# Changing a minibinder against a cupin domain, round by round

The target was a cupin type-2 domain-containing protein.

Target sequence: MQKINSDSLKPRRWRSPKRKYGASLQELSVALGRDDKSTDLLARHPFDVSIVTLAPGQTFCPLHAHDAQWEFYHVIAGQGVAREIESETKVGPGDAFLFRPGEAHQLRNDSDTDFIYYVIADNPVSDHAYYPDSKKWIVSQPEQQLIRSEPIDYFDGEE

Starting minibinder sequence: GKVVIKFSFYLPQMNAYFPVYVEFDVDGGELSAEDRDEVEDLIEILEDNGVNEEAIERLRALLQ

Co-folded model of the target and the binder:
């Protein structure tokens, strides 16, 4: 058995370049040996587990939907908002909720105390993401990038 | 003019690095006070990852 106490972890702090988004993460599964760059499930683990802290006014990241990934949340302390495309839900200690593939979500702390939760995601071998607010997609090939889509004919540029 | 800096940025929601672009106005050869703070913060964020040495050098050049 490998064991760690989250209090012994130095949080990974994350901020977007213009500070609109940010969080502190205690990466539990990484501390237990998860190799986040591996495609081997024994090395990358079947789950990614972190404790996230959002300071007052922080939003974790832009609203997004995964193509394959499932995300489970359990609130430890404080309160915040789970935003979806058509709704917002207030969440607080003891609340558990789940986002399935295709379900867009964004968490933020609209309060004056820290908002702290577990997030557990599975680790699909292949995944993509859509950002409804900016209408862009993440793709991996030919390189990892964000693109906007335009519907085109399958044979355009091919014949 | 404008200076655009491209760097590889870790997105924790995707557990991967993606290209990010930031733009700064250097009209009159100086950054605004707000842009100086943003450049300093970016350098701190990017130094933690170790993959953006060229972008960090370009950001430092904007400060002096």
């Amino acid at each position: 058995m490998q064991k760690i106490n989250s209090d012994s972890l130095k949080p990974r702090r994350w901020r977007s370049p213009k500070r609109k988004y940010g969080a502190s993460l205690q990466e539990l599964s990484v501390a237990l040996g998860r190799d986040d760059k591996s495609t081997d499930l024994l090395a990358r683990h079947p789950f990614d587990v972190s404790i996230v802290t959002l300071a007052p006014g922080q939003t974790f990241c832009p609203l997004h939907a995964h193509d394959a990934q499932w995300e489970f949340y359990h609130v430890i302390a404080g309160q915040g908002v789970a935003r979806e495309i058509e709704s917002e839900t207030k969440v607080g200690p003891g609340d558990a909720f789940l986002f399935r593939p295709g379900e867009a979500h964004q968490l933020r702390n609209d309060s004056d105390t820290d908002f702290i939760y577990y997030v557990i995601a599975d680790n699909p071998v292949s995944d993509h993401a859509y950002y409804p607010d900016s209408k862009k997609w993440i793709v991996s090939q030919p390189e990892q990038q964000l693109i906007r889509s335009e519907p085109i004919d399958y044979f355009d540029g091919e014949e | 003019g404008k200076v655009v800096i491209k760097f590889s940025f870790y997105l924790p929601q995707m557990n991967a690095y993606f290209p990010v672009y930031v733009e700064f106005d250097v009209d009159g050869g100086e950054l605004s006070a707000e842009d100086r703070d943003e450049v300093e913060d970016l350098i701190e964020i990017l130094e933690d990852n170790g993959v953006n040495e060229e972008a960090i050098e370009r950001l430092r050049a904007l400060l002096q």

Nothing here was measured in a laboratory: the structures and the binding outcomes alike are computed predictions.

## The binder's loop and helix

Round 1 compared Q13L/I45F with the starting design, which served as the first baseline: predicted binding was about equivalent. In the binder's loop, Q13 had rested against target C61 and H64 and made a backbone hydrogen bond to H66. Leucine lay against target F60 and V119 instead, with its backbone bonded to Q69. On the binder's helix, I45 had met target R15, whereas phenylalanine met R13 and W14. One set of contacts seemed to have been traded for another of similar worth, and neither change was kept.

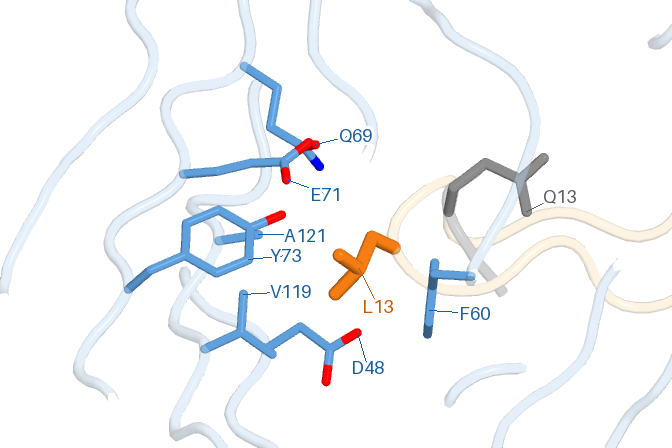
Q13L is shown near target F60, Q69 and V119, with the old side chain in gray, the new one in orange and target residues in blue. Only one of the repeated predictions is pictured each time, with dashes for its possible hydrogen bonds; the text follows the consensus of the predictions, so the two can differ.

Round 2 tried Q13E/E38N/D41E, which was predicted to bind more tightly than the baseline. Binder E13 kept the glutamine's contacts and added target Y131, both resting against it and hydrogen bonding to it. On the helix, E38 had only grazed target P17, while N38 hydrogen bonded to R15 and the P17 backbone and lay against R19. Binder D41 had formed a salt bridge with target R19; glutamate, one carbon longer, reached R15 as well. That extra reach plausibly suited the arginine-rich patch, although the credit could not be divided among the changes. All three entered the baseline.

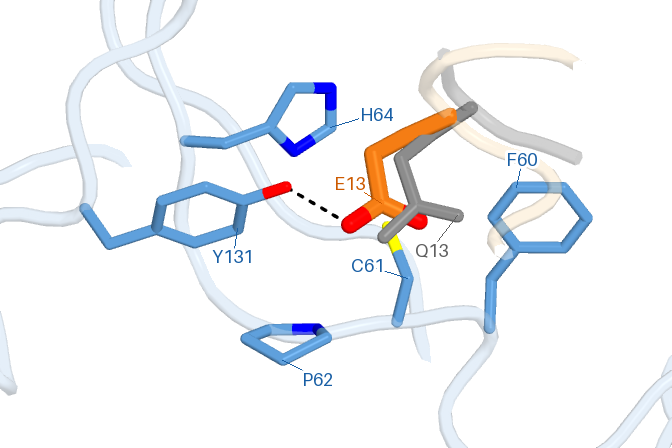
Q13E is shown with target C61, H64 and Y131.

## The loop and the two strands

With M14F/F18Q in place in round 3, the target was predicted to be engaged better than by the baseline. Binder M14 had contacted target A129 and I138, and phenylalanine extended this to D127 and H128, as a broad, flat ring might be expected to do. On the second strand, binder F18 had lain across target I138, Q144 and Q145. Glutamine instead hydrogen bonded to Q144 and touched L146. The helix also gained contacts, including a hydrogen bond from binder N49 to the backbone of target R13. Both changes were carried forward.

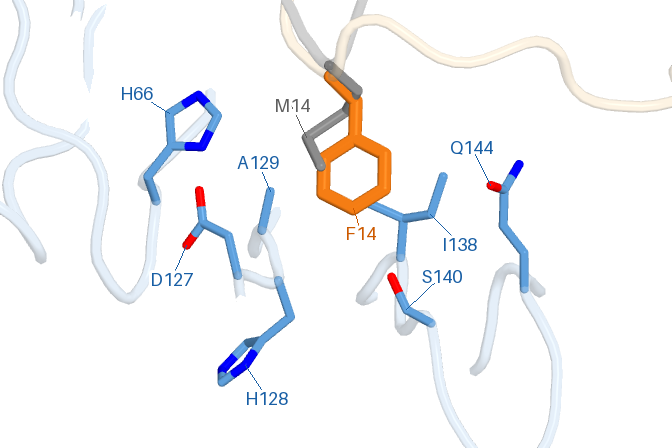
M14F is shown with target D127, H128, A129 and I138.

With E23D/V51K in round 4, the binder appeared in the prediction to hold the target more tightly. The contacts did not explain this. Binder position 23, on the second strand, made the same backbone hydrogen bond to target K18 with either acid, and loop position 51 had no lasting target contact before or after. Replacing valine with a charged residue might have suited the binder's own surface, but that was only a guess. The pair joined the baseline.

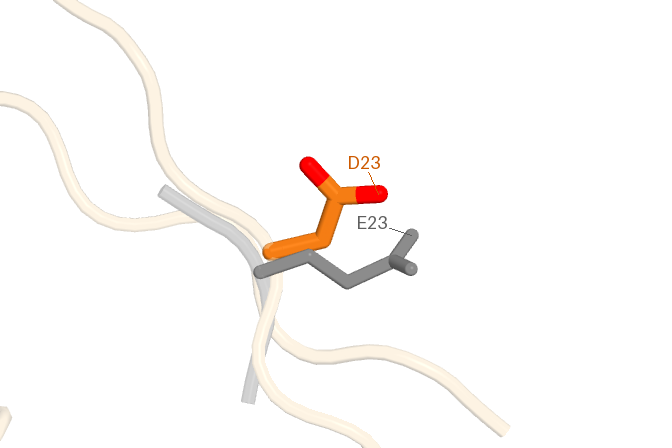
E23D is shown with no target residue near enough to be drawn.

Round 5 brought F7Y/Y17V/V22I/F24L and a predicted gain in affinity. The changed strand residues themselves did little at the interface. Binder Y7 brushed target R15 through P17, where phenylalanine had made no steady contact. V17 gave up the tyrosine's hydrogen bond to target R12 but kept its backbone bond to Q144. Binder I22 touched target P17 more lightly than valine had, and L24 lost a faint contact with K18.

The new contacts arose nearby. Binder Y10 hydrogen bonded to target D36, though it left W14; binder N15 made a backbone bond to target Q144; and binder A16 settled against target I138. Together, the four changes may have seated the loop and strands better, and all were kept.

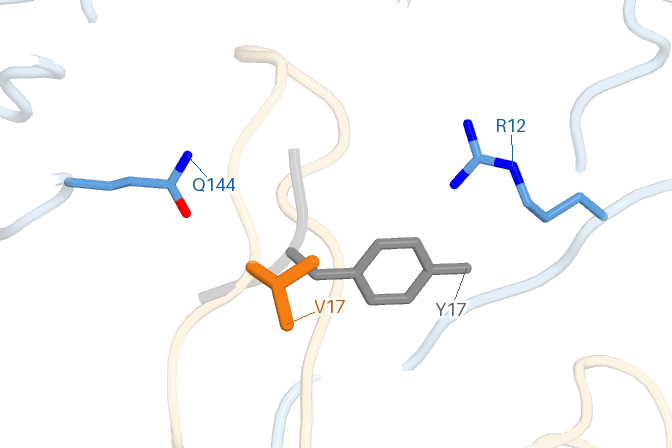
Y17V is shown with target R12 and Q144.

## The helix and the target's arginines

In round 6, I22L/E34N/E41K/E44P against the baseline came out far weaker in the prediction. Binder K41 lost the glutamate's salt bridges to target R15 and R19 and placed a positive charge near them. P44 lost the salt bridge to target R13, and proline, lacking a backbone NH, tends to disturb a helix. Binder L22 and N34 shed only marginal contacts, but the three gained in round 5 also vanished. Loss of charge pairing was a likely contributor, and the baseline stood.

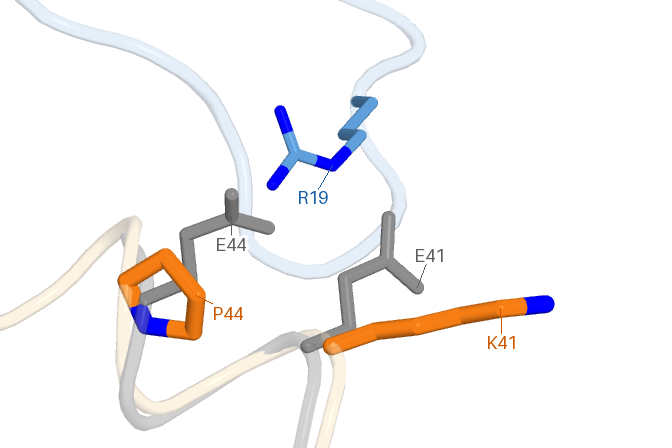
E41K and E44P are shown near target R19, with the old binder laid onto the new pose.

Round 7 tested E41T/I45L, which was predicted to bind far more loosely than the baseline. The variant could not be placed reliably on the target, so its contacts were unknown. In the baseline, binder E41 paired with target R15 and R19, while I45 lay across R13, W14 and R15. Threonine is short and uncharged, and leucine branches differently from isoleucine, so both holds may have suffered. Neither change was adopted.

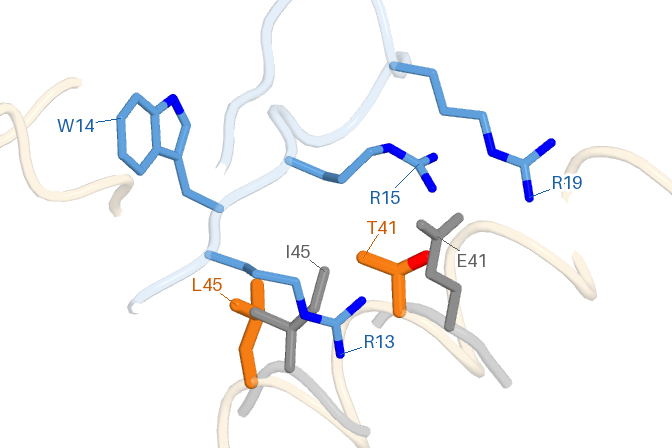
E41T and I45L are shown with target R13, W14, R15 and R19, the variant laid onto the earlier design's pose.

## The loop and its neighbors

With L11I/F14I in round 8, predicted engagement of the target was worse than for the baseline. Binder L11 had skimmed target Y131 and I138, whereas I11 met W14. Of the surface that F14 had covered, I14 retained only target I138, suggesting that a compact, branched side chain could not span it. Binder E13 also lost its backbone bond to target H66, and the bonds from Y10 and N15 disappeared. The changes were dropped.

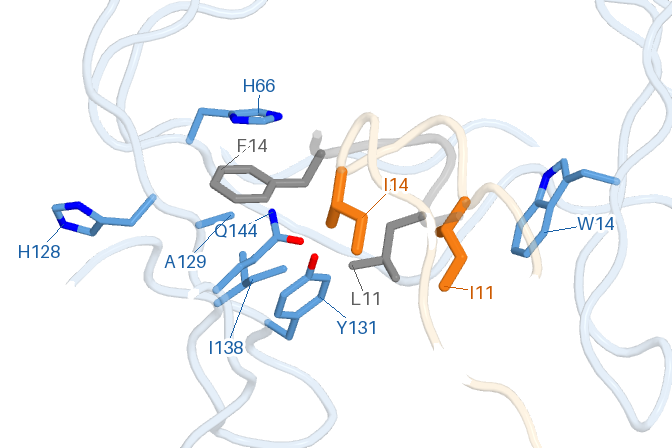
F14I and L11I are shown with target W14, H128, A129, Y131 and I138.

With L11V/I22N/I45V in round 9, the modelled binder appeared to bind far less tightly. Binder V11 and N22 actually made firmer contact than their predecessors, with target I138 and P17 respectively. The shorter V45 kept target R13 and W14 but no longer reached R15. Meanwhile, binder A16 and Q18 came away from target I138, and N15 lost its backbone bond to Q144. These losses only partly explained so large a drop, and the baseline was retained.

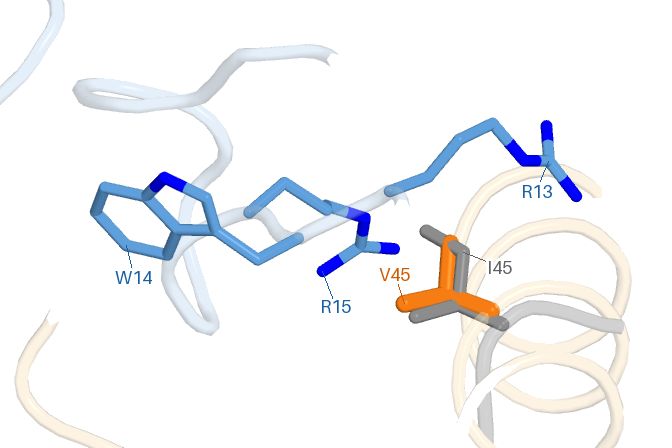
I45V is shown with target R13, W14 and R15.

Round 10 introduced F14Y/V17L/E41N, with a large predicted loss of affinity. Binder Y14 covered much the same surface as phenylalanine and added hydrogen bonds to target S140 and the D127 backbone. L17 kept the backbone bond to target Q144. Binder N41 replaced its salt bridges with hydrogen bonds to target R15 and the backbone of S16 and P17. The Y10, N15 and A16 contacts from round 5 were lost again. New hydrogen bonds apparently did not make up for those contacts and the missing charge, and the variant was set aside.

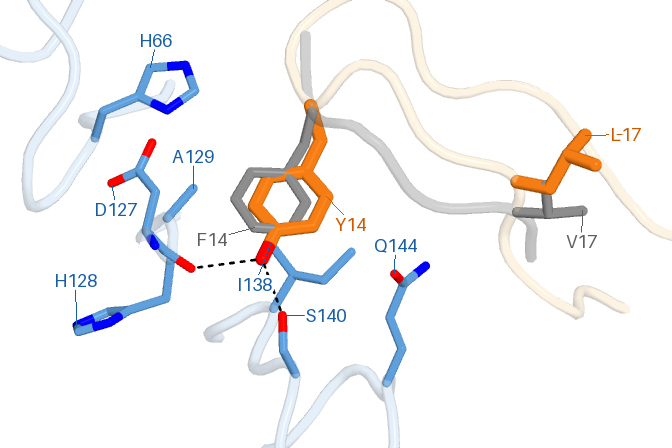
F14Y and V17L are shown with target D127, H128, A129, S140 and Q144.

In round 11, E13D/F14E was predicted to be weaker than the baseline. Binder D13 preserved all of the glutamate's contacts, including the hydrogen bond to target Y131. Binder E14 kept target A129 and I138 but lost D127 and H128, and Q18 left target L146. An acid seemed a poor match for a partly nonpolar surface bordered by an aspartate. This made position 14 the likelier cause, though it was not tested alone, and neither change was kept.

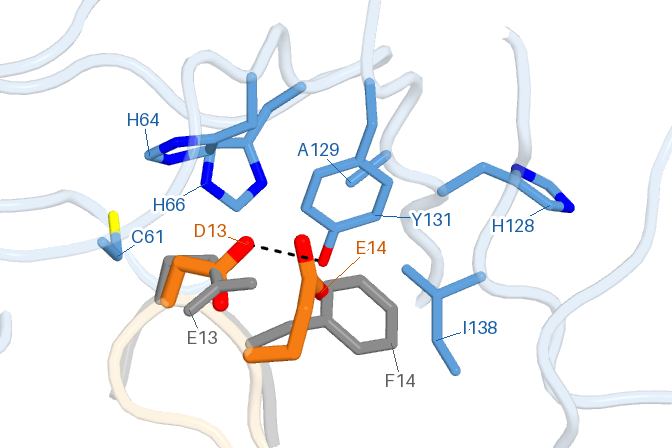
E13D and F14E are shown with target H64, H66, A129, Y131 and I138.

## Across the strands, helix and loop

Round 12 tried Y7W/V20W, for which the prediction was far looser binding than the baseline's. No trustworthy arrangement of the complex emerged. Binder V20 had sat against target P17, with Y7 lightly touching the same stretch. Two tryptophans may have been too bulky for that space or for the binder's own fold. The baseline stayed as it was.

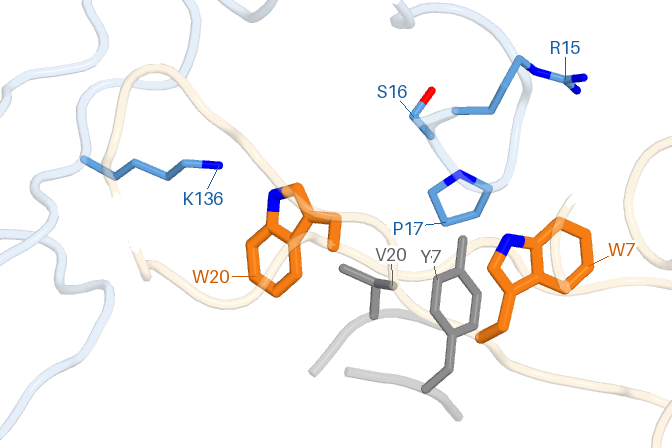
V20W and Y7W are shown with target R15, S16 and P17, the variant laid onto the earlier design's pose.

With E41P/I45M in round 13, the target was expected to be engaged less well than by the baseline. Binder P41 made no salt bridges and only grazed target R19, while M45 kept W14 and R15 but lost R13. Binder N38 also came away from target R19, and E44 lost its salt bridge to R13, consistent with a disturbed helix. The contacts did not show why this predicted drop was smaller than in the other rounds that replaced E41. Both changes were discarded.

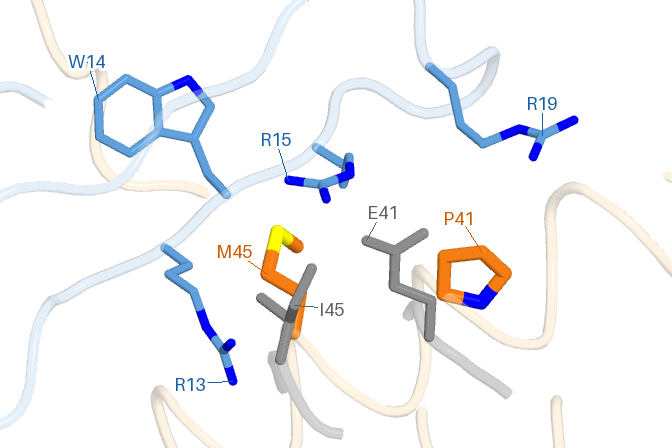
I45M and E41P are shown with target R13, W14, R15 and R19.

With A16V/Q18Y/N38S/N49Y in round 14, the binder was computed to bind less tightly. Binder V16 and Y18 both lost target I138, although the tyrosine reached Q145 and hydrogen bonded to the L146 backbone. Binder S38 bonded to target R15 in place of R19, and Y49 traded a bond to the R13 backbone for contact with R12. Binder N15 lost its backbone bond to target Q144 as well. The larger strand residues may have shifted that edge of the interface, and none of the four was retained.

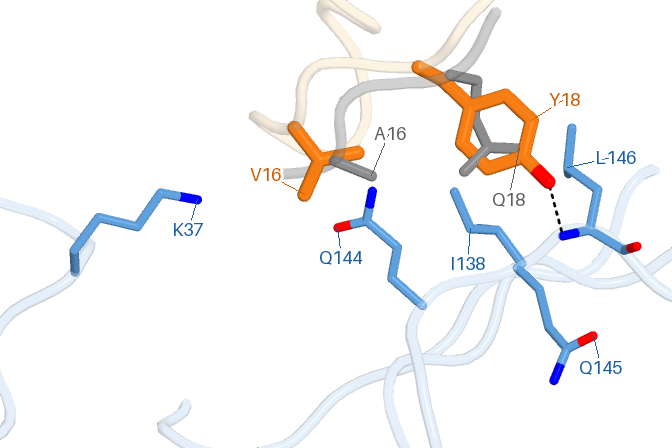
Q18Y and A16V are shown with target I138, Q144, Q145 and L146.

Round 15 made E13K/Y21M, and the prediction pointed to a large loss of affinity. Binder K13 left the site formed by target C61, H64, H66 and Y131. It lay against F60 instead, forming a salt bridge with E71 and a hydrogen bond with Y73. Binder position 21 only brushed target P17 with either residue, while A16 lost I138. Leucine had also left this site in round 1 without a net predicted cost, albeit on another baseline, so relocation alone might not explain the drop. The pair was not carried forward.

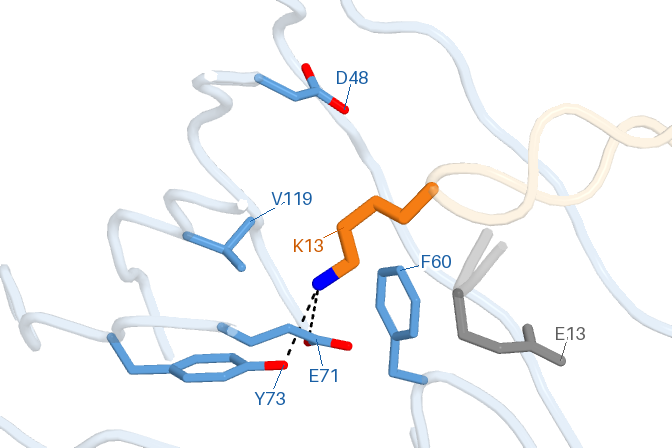
E13K is shown with target F60, E71 and Y73, the old binder laid onto the new pose.

In round 16, S8E/F14K/D23E/N49Q was weaker than the baseline by prediction. Binder positions 8 and 23 had no persistent target contact before or after, and Q49 kept the bond to the backbone of target R13. Binder K14 hydrogen bonded to the target's D127 backbone and touched H128 and I138, but lost A129; binder A16 again lost target I138. A flexible lysine probably covered this surface less well than the ring had. The baseline was unchanged.

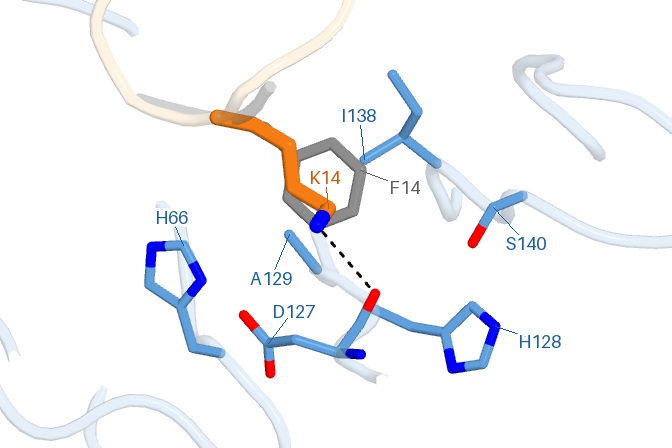
F14K is shown with target D127, H128, A129 and I138.

## The interface as a whole

The best design was the one reached in round 5, carrying F7Y/Q13E/M14F/Y17V/F18Q/V22I/E23D/F24L/E38N/D41E/V51K. It was predicted to bind far better than the starting design, and its interface was modelled with confidence.

Final sequence: GKVVIKYSFYLPEFNAVQPVYIDLDVDGGELSAEDRDNVEELIEILEDNGKNEEAIERLRALLQ

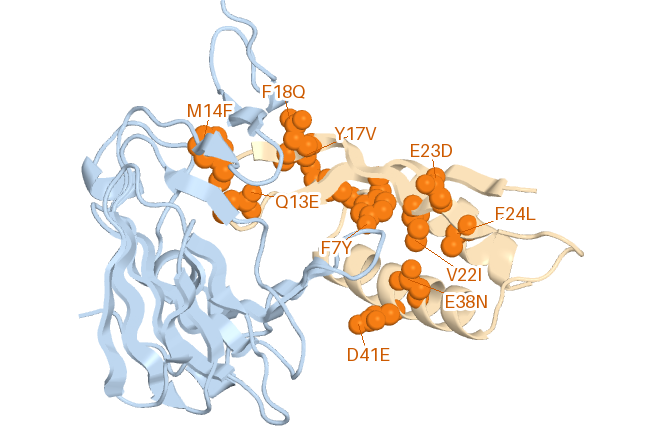
The whole final complex is shown with the target in pale blue, the binder in pale orange and the side chains that differ from the start as orange spheres.

Since every round combined changes, preferences at single positions remained inferences. In the binder's loop, the predictions favored glutamate at 13, against target C61, H64 and Y131, where aspartate made the same contacts. They favored phenylalanine at 14, spanning target D127 through A129 and I138. Beside these, a small A16 and a polar Q18 suited target I138, Q144 and L146, with the backbones of binder N15 and V17 bonded to Q144. Binder F9 and P12 covered target W14, Y10 met R12 and D36, and a compact V20 fitted against P17.

On the helix, the predictions favored acids facing the target's basic stretch: binder E41 for R15 and R19, E44 for R13, and D48 for K10 and R13. Binder I45 supplied a nonpolar contact across target R13 through R15, flanked by hydrogen-bonding asparagines at 38 and 49. The predictions went against variants that removed the acid at 41, put proline in the helix, replaced the phenylalanine at 14, placed lysine at 13 or crowded the strands with tryptophan. They also repeatedly disfavored variants that gained a local contact while loosening the hold of binder N15 and A16 on target Q144 and I138.